# Minibinder design against a Paenibacillaceae deaminase

The target is a deaminase from Paenibacillaceae.

Target sequence: MEFGWVTTRAVDPIKDKVLLESAAKYKGKLLNKVLNSVKGNFCYSSVELDVKLPKDEYYAHSQVTKHSGNPNIKDISEYPENPVFNATDAPNSRGRETLRDDDTEYKILNNIAKDLGDKPDVKGKITLFTEKDTCGSCNYLISKFKEKYPNIEVEVVHNRGVEITPIK

Starting binder sequence: QRFYSRRSRRVLRKAKRIAREYKRKNPMDEKDIDRLIEYFQRILEEKGFSDKEIVDMLLDVLAELQQ

Co-folded model of the target and the binder:
Amino acid sequence: MEFGWVTTRAVDPIKDKVLLESAAKYKGKLLNKVLNSVKGNFCYSSVELDVKLPKDEYYAHSQVTKHSGNPNIKDISEYPENPVFNATDAPNSRGRETLRDDDTEYKILNNIAKDLGDKPDVKGKITLFTEKDTCGSCNYLISKFKEKYPNIEVEVVHNRGVEITPIK
Amino acid sequence: QRFYSRRSRRVLRKAKRIAREYKRKNPMDEKDIDRLIEYFQRILEEKGFSDKEIVDMLLDVLAELQQ
């Protein structure tokens, strides 16, 4: 049963050229330690809504909790101290149940909801580009997002677990 | 988790002091800053900090160096 309209697909390098270029530009703002993380995930989102937000592009990395004063990434989606949507438990890479509050989608969707506020009638589309296809807790999170914003389409585009090359 | 341990805070303060002193004594371009950040990274890894702690501390030190 599909709850809300969520589509998931692999990236198409021709169709998604602009998406990939935008994602690579934002990824390029990160430190080498972050970029070289074996277990990290990078996620970029474009937001096209019928209301105006402070920004229409979001990005996050699983290893980055907050910008910590770094001017290059002050706009990164940080760990939500007062989340609109709670994190859920799900297996990590070792099979252990862990609270999935580091997931890039968790950070991004909570940051979008914080900026958007209580506007359940808003229409539009959010495209989430993610390097890794890790949607267990992501599906539940997106369903909660769609409950609050039923008229926003959410599309997930994954890169089959392959890291994109950052543009510096 | 958003909280630094007391050990992490102490190490971070020392790293920032060393970074400020080094910068005062040496003109630094972006490559010099990258090398210093990589140096701190190796030390933090040797001390057994988690990857998230290391990233958080390196971002803080980098902000100090770019003032």

All structures and binding effects described here are computed predictions, not measurements.

## 1. R2K/E45V

In the starting binder, the first baseline, loop residue R2 grazes target E81, and E45 on helix 2 forms a salt bridge with target K33. The double substitution enhances predicted affinity and becomes the baseline. K2 pairs with target D101 and D102, V45 makes no lasting contact, and binder D34 takes up a bridge to K33. The new charge pairs may explain the gain, though neither edit is tested alone.

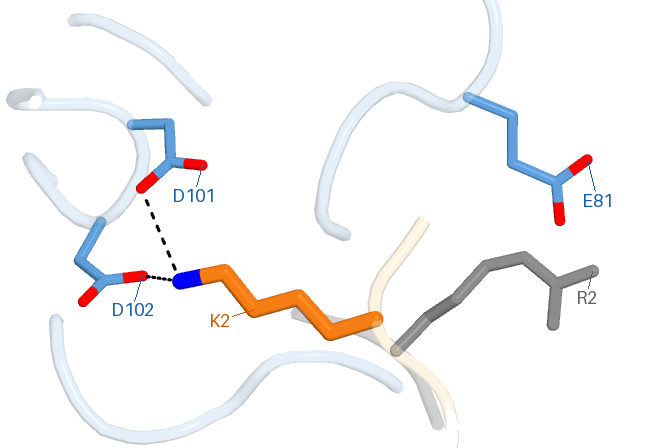
R2K near target E81, D101 and D102, with the old side chain gray, the new one orange and target residues blue. Throughout, dashed lines are the polar contacts of just the one model drawn; the discussion ignores those that don't recur across predictions.

## 2. D56N

Binder D56, on helix 3, only skims target Q63, T65, K66 and S68. Modelling places D56N above the baseline, so it is carried forward. N56 rests against target T65 and hydrogen-bonds to it and to the backbone of Q63 and T65. Unlike a carboxylate, an amide can donate hydrogen bonds, which probably suits this loop's carbonyls.

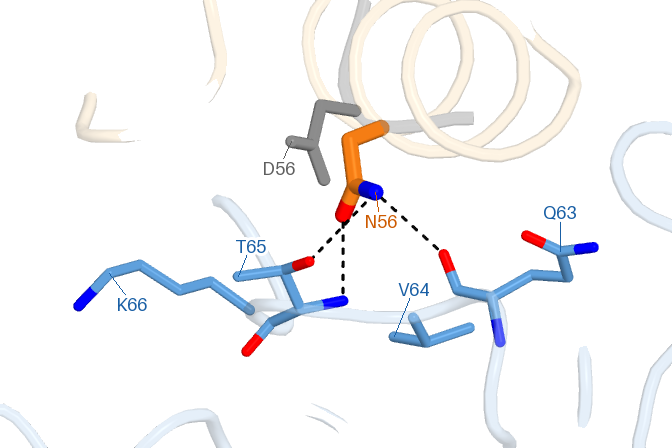
D56N beside target Q63, V64, T65 and K66.

## 3. V55I

Binder V55, on helix 3, nestles among target V34, L35, V38 and Q63. One would expect the V55I mutant to bind much more weakly than the baseline, and valine stays. I55 keeps every partner but V34, while binder L59 also loses V34 and binder D34 loses target K33. The extra carbon may disturb an already snug fit.

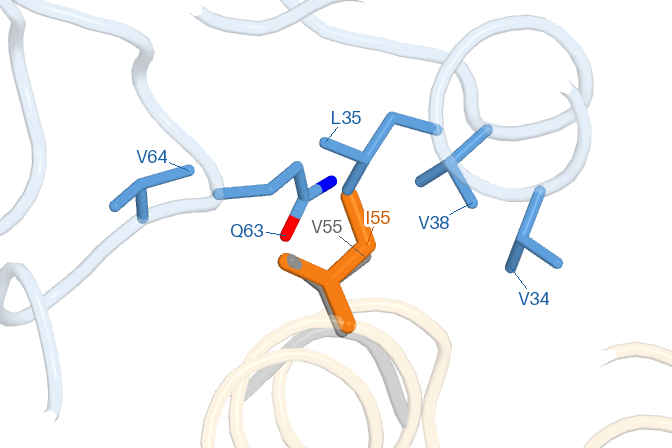
V55I among target V34, L35, V38 and Q63.

## 4. L62N/A63E

On helix 3, binder L62 lies against target L31 and K33, and A63 against target G69. Changing both is predicted to hurt binding badly, so neither edit is kept. N62 retains L31 and hydrogen-bonds to target N70, E63 still meets G69, and binder L59 loses target V34. Lost hydrophobic surface at 62 or added bulk and charge at 63 could be responsible.

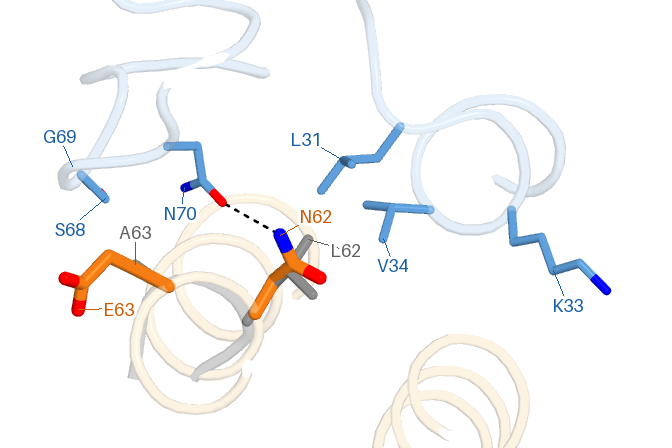
L62N/A63E with target L31, K33, G69 and N70.

## 5. E38D

Binder E38, on helix 2, has no stable contact with the target. With E38D, predicted binding improves, and this mutant becomes the baseline. D38 forms a salt bridge with target K33 as binder D34 gives up its own. Binder L59 gains target L35, and binder L62 gains target N32 and V34, although contacts with target S37 and V38 are lost. The shorter acid may hold K33 in a way that helps helix 3 settle.

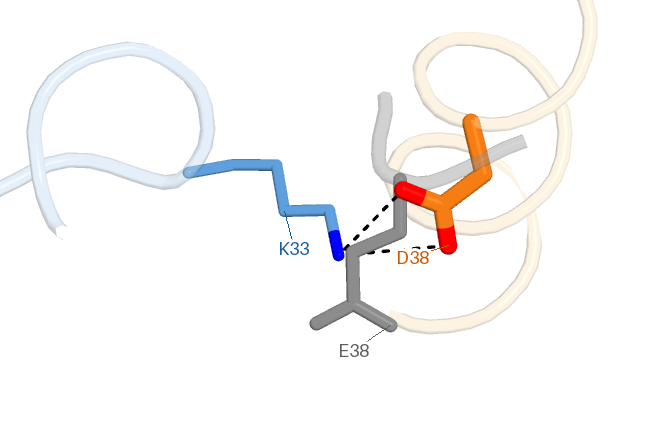
E38D and target K33.

## 6. Q67N

Q67, the binder's C-terminal residue, has no regular partner on the target. The Q67N substitution is about neutral for predicted affinity and is not adopted. N67 only brushes target G69, so this position probably contributes little with either amide.

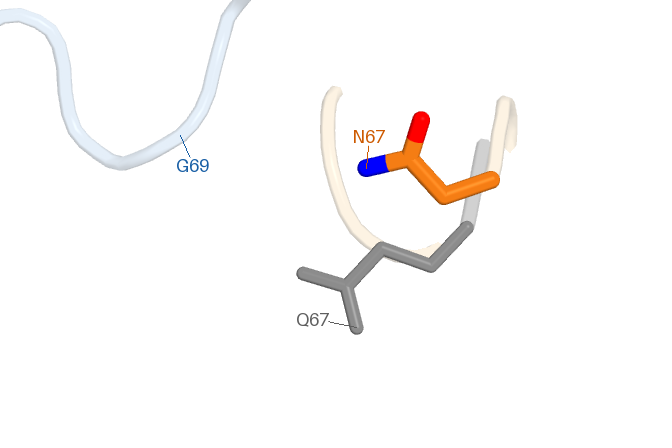
Q67N near target G69.

## 7. D34E

Binder D34, on helix 2, leans on target K33. The prediction puts D34E far below the baseline, and aspartate stays. E34 hardly reaches K33, and binder I37, L59 and D60 lose target K33, L35 and S68 respectively, despite some gains elsewhere. Since the charge is unchanged, the added length is the likely problem.

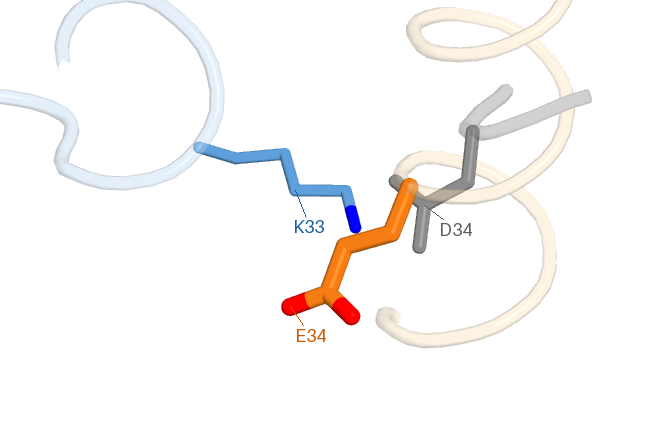
D34E beside target K33.

## 8. A63V

Binder A63 sits against target G69 and N70. The A63V mutant is expected to bind far less tightly than the baseline and is dropped. V63 touches the same residues, while binder I37 loses target K33. The contacts explain little, but a branched side chain may be too bulky here, and valine favors helices less than alanine does.

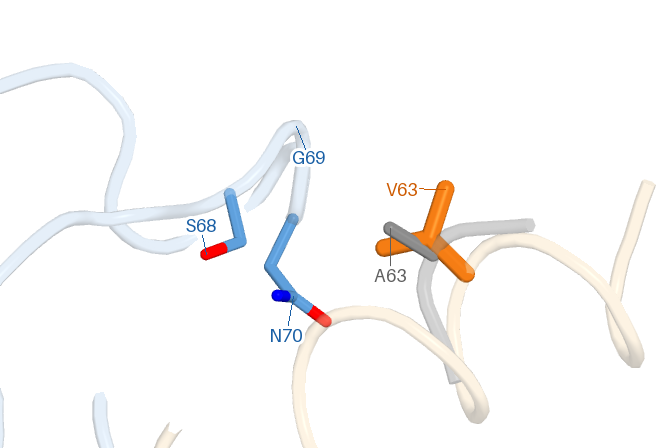
A63V with target S68, G69 and N70.

## 9. L59G

Consider L59G, on helix 3, where the binder's leucine contacts target V34, L35 and V64 and makes a backbone hydrogen bond with N70. The edit severely hurts predicted binding and is discarded. The complex can no longer be placed reliably, so new contacts cannot be read. Glycine presumably empties a central hydrophobic site and may also loosen the helix.

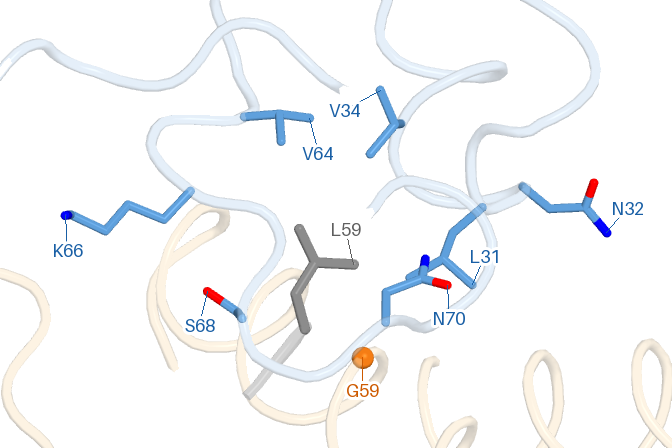
L59G with target residues including V34, V64 and N70.

## 10. N56H

Binder N56 hydrogen-bonds to target T65 and to the backbone of Q63 and T65. With N56H, modelled binding deteriorates sharply, so asparagine stays. H56 lies against target V64 and T65 but retains only the hydrogen bond to the T65 backbone, and binder L59 loses V64. The larger ring apparently cannot reproduce the amide's geometry.

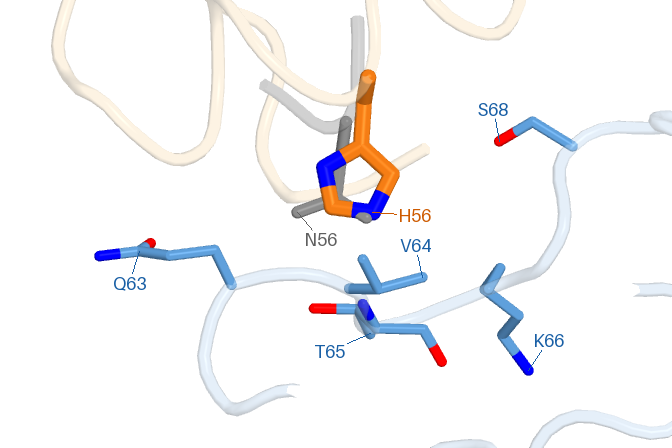
N56H beside target Q63, V64 and T65.

## 11. K16L/V45E/D60E

Binder K16 on helix 1 and V45 on helix 2 make no lasting target contact, while D60 on helix 3 touches target S68. The triple substitution greatly reduces predicted affinity and is not kept. L16 stays out of contact, E45 regains its bridge to target K33, and E60 still meets S68. However, the binder shifts, and its L58, L59 and L62 lose target V34, L35 and N32 respectively. The bridge seems not to repay that lost packing, though no single edit can be blamed.

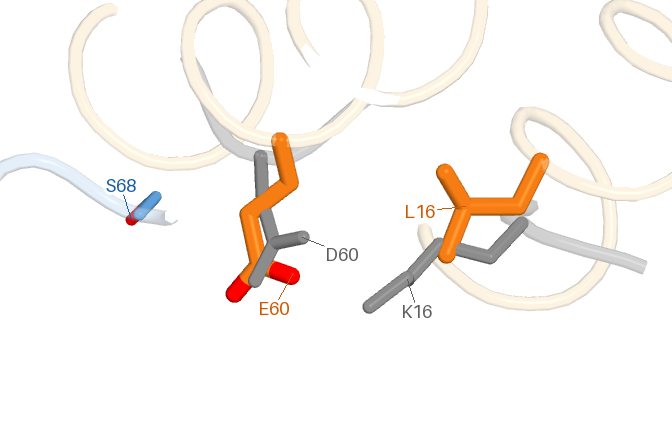
D60E and K16L, with target S68.

## 12. I37A/K52E

Binder I37 on helix 2 rests on target K33, and K52 on helix 3 forms a salt bridge with target D102. Computed binding of I37A/K52E falls far below the baseline, which stands. A37 scarcely reaches K33. E52 hydrogen-bonds to target Q63 and T65 but brings a negative charge close to D102. Repulsion, lost packing or both could account for the drop.

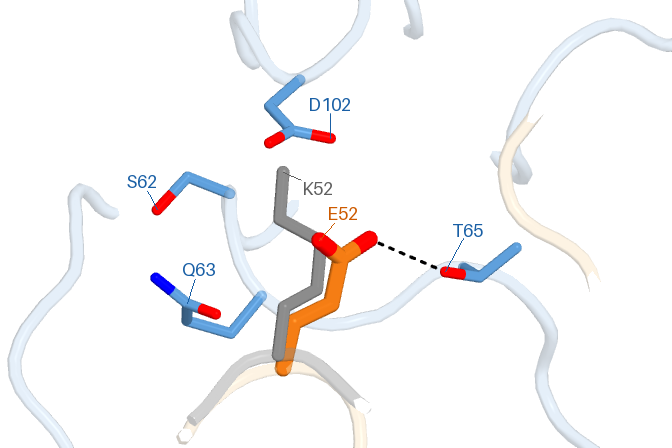
K52E with target S62, Q63, T65 and D102.

## 13. F3Y/D34N/A63L

Binder F3, in the N-terminal loop, contacts target T65, while D34 contacts target K33 and A63 meets target G69 and N70. One would expect this mutant to bind much more weakly than the baseline, and it is set aside. No dependable binding arrangement emerges. Crowding by leucine would fit the A63V result, but the edits cannot be separated.

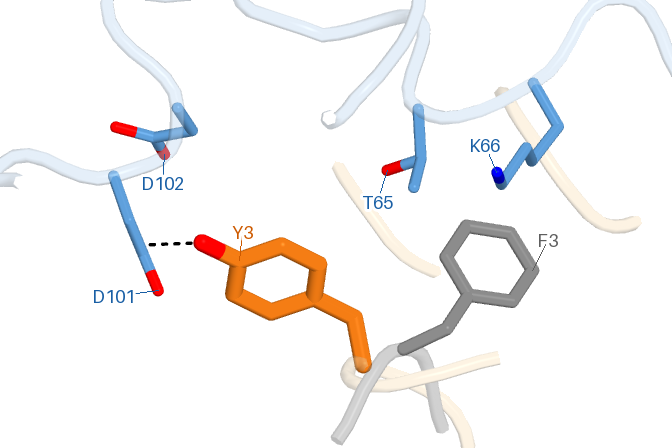
F3Y with target T65, K66, D101 and D102.

## 14. L58M

Consider L58M, at a helix 3 position where the binder presses against target V34. It hurts predicted binding a great deal, and leucine stays. M58 contacts target K33 instead, while binder L59 and L62 lose target L35 and N32 respectively. Although also hydrophobic, the longer, more flexible methionine probably fits this spot less well.

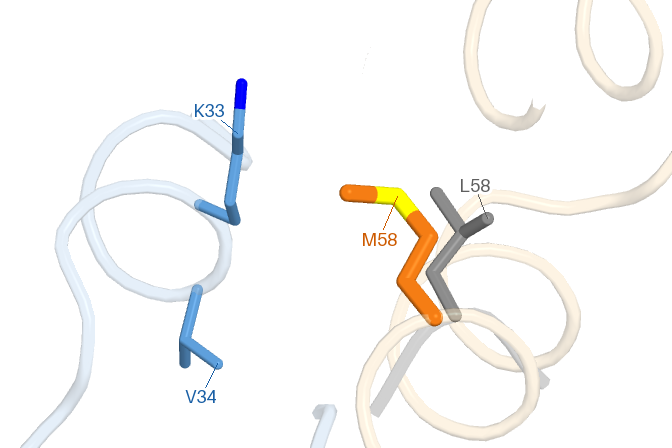
L58M beside target K33 and V34.

## 15. I37L

Binder I37 lies along target K33. With I37L, predicted binding deteriorates steeply versus the baseline, so the edit is dropped. L37 merely grazes target L31, and binder L59 loses target V34 and L35, although contacts appear with target S37, V38 and Q63. The two side chains are isomers, which suggests that the position of the branch matters.

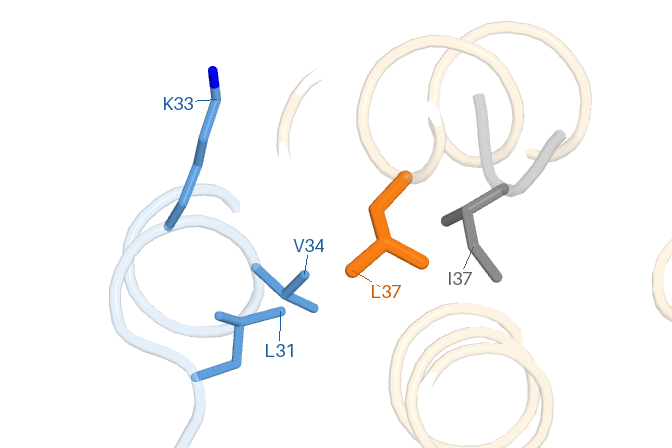
I37L with target L31, K33 and V34.

## 16. Q1S

Q1, at the binder's N-terminus, makes only glancing contact with target Y79, L99 and D101. The Q1S substitution reduces predicted affinity, and the baseline is unchanged. S1 skims target E81. Farther away, some packing on target N32, K33 and L35 gives way to contacts with V34, S37 and V38. The residue's own faint contacts do not explain the decline.

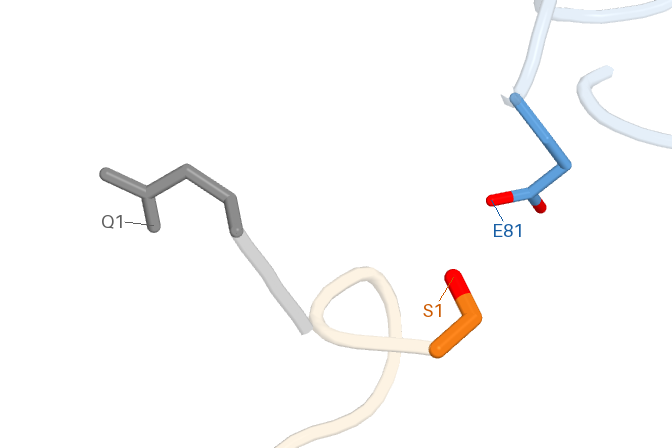
Q1S near target E81, with the old binder overlaid on the new pose.

## 17. Q1S/D51E/A63G

Binder Q1 lightly touches target Y79, L99 and D101, D51 on helix 3 grazes target Q63, and A63 rests on target G69 and N70. Modelling places this mutant above the baseline, and all three edits are kept. The new contacts are faint: S1 with target K66 and E81, E51 with target Q63, and G63 with target S68, G69 and N70. Since Q1S alone is unfavorable, the gain probably involves the other edits. Relief of crowding by glycine would fit the results for larger residues at 63, but A63G is not tested alone.

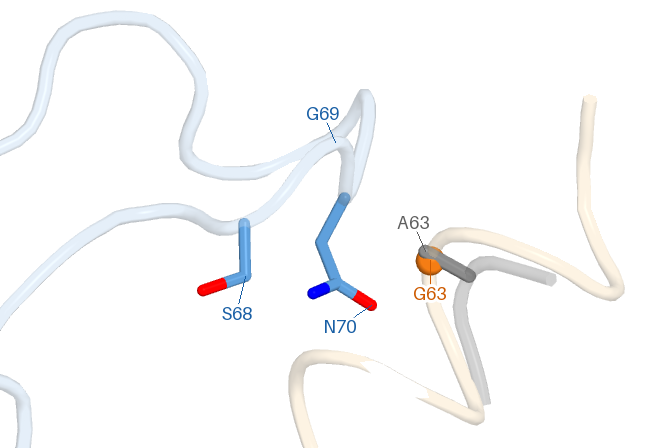
A63G beside target S68, G69 and N70.

## Final design

The best design carries Q1S/R2K/E38D/E45V/D51E/D56N/A63G. It is predicted to bind far better than the starting binder, with a confidently modelled interface.

Final sequence: SKFYSRRSRRVLRKAKRIAREYKRKNPMDEKDIDRLIDYFQRILVEKGFSEKEIVNMLLDVLGELQQ

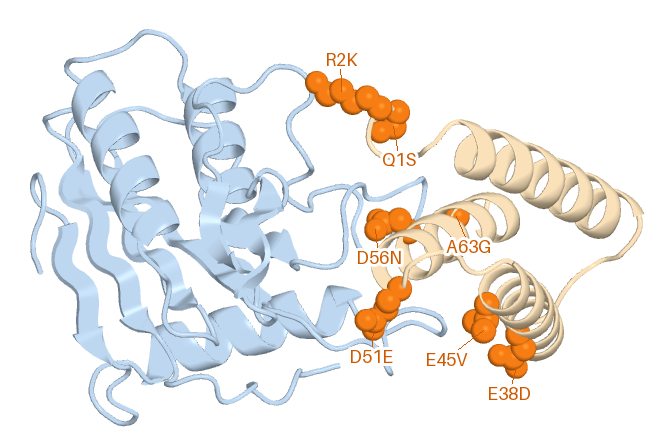
The final complex, with the target pale blue, the binder pale orange and side chains that differ from the start as orange spheres.

## What this target wants

The predictions favor a closely fitted hydrophobic face on binder helix 3, laid against the target's loops. Binder L59 meets target V34, L35 and V64, flanked by V55 on target V38, L58 on V34, and L62 on N32 and V34. Even the conservative edits V55I and L58M carry large predicted costs.

Around that face, the models favor asparagine at binder position 56, which hydrogen-bonds to target Q63 and T65, and retain lysine at 52 opposite target D102. Target K33 is best served by binder helix 2, with short aspartates at 34 and 38 and isoleucine at 37. At the edges, binder F3, D60 and Q66 meet target T65, S68 and N70 respectively. Binder position 63 appears to need a small residue, glycine or alanine.

The predictions argue against removing the binder's L59 side chain, enlarging position 63, lengthening the acids at 34 or 38, reshaping I37, or putting histidine or aspartate at 56. An acid at 52 also looks unfavorable, though it is only tried alongside another edit.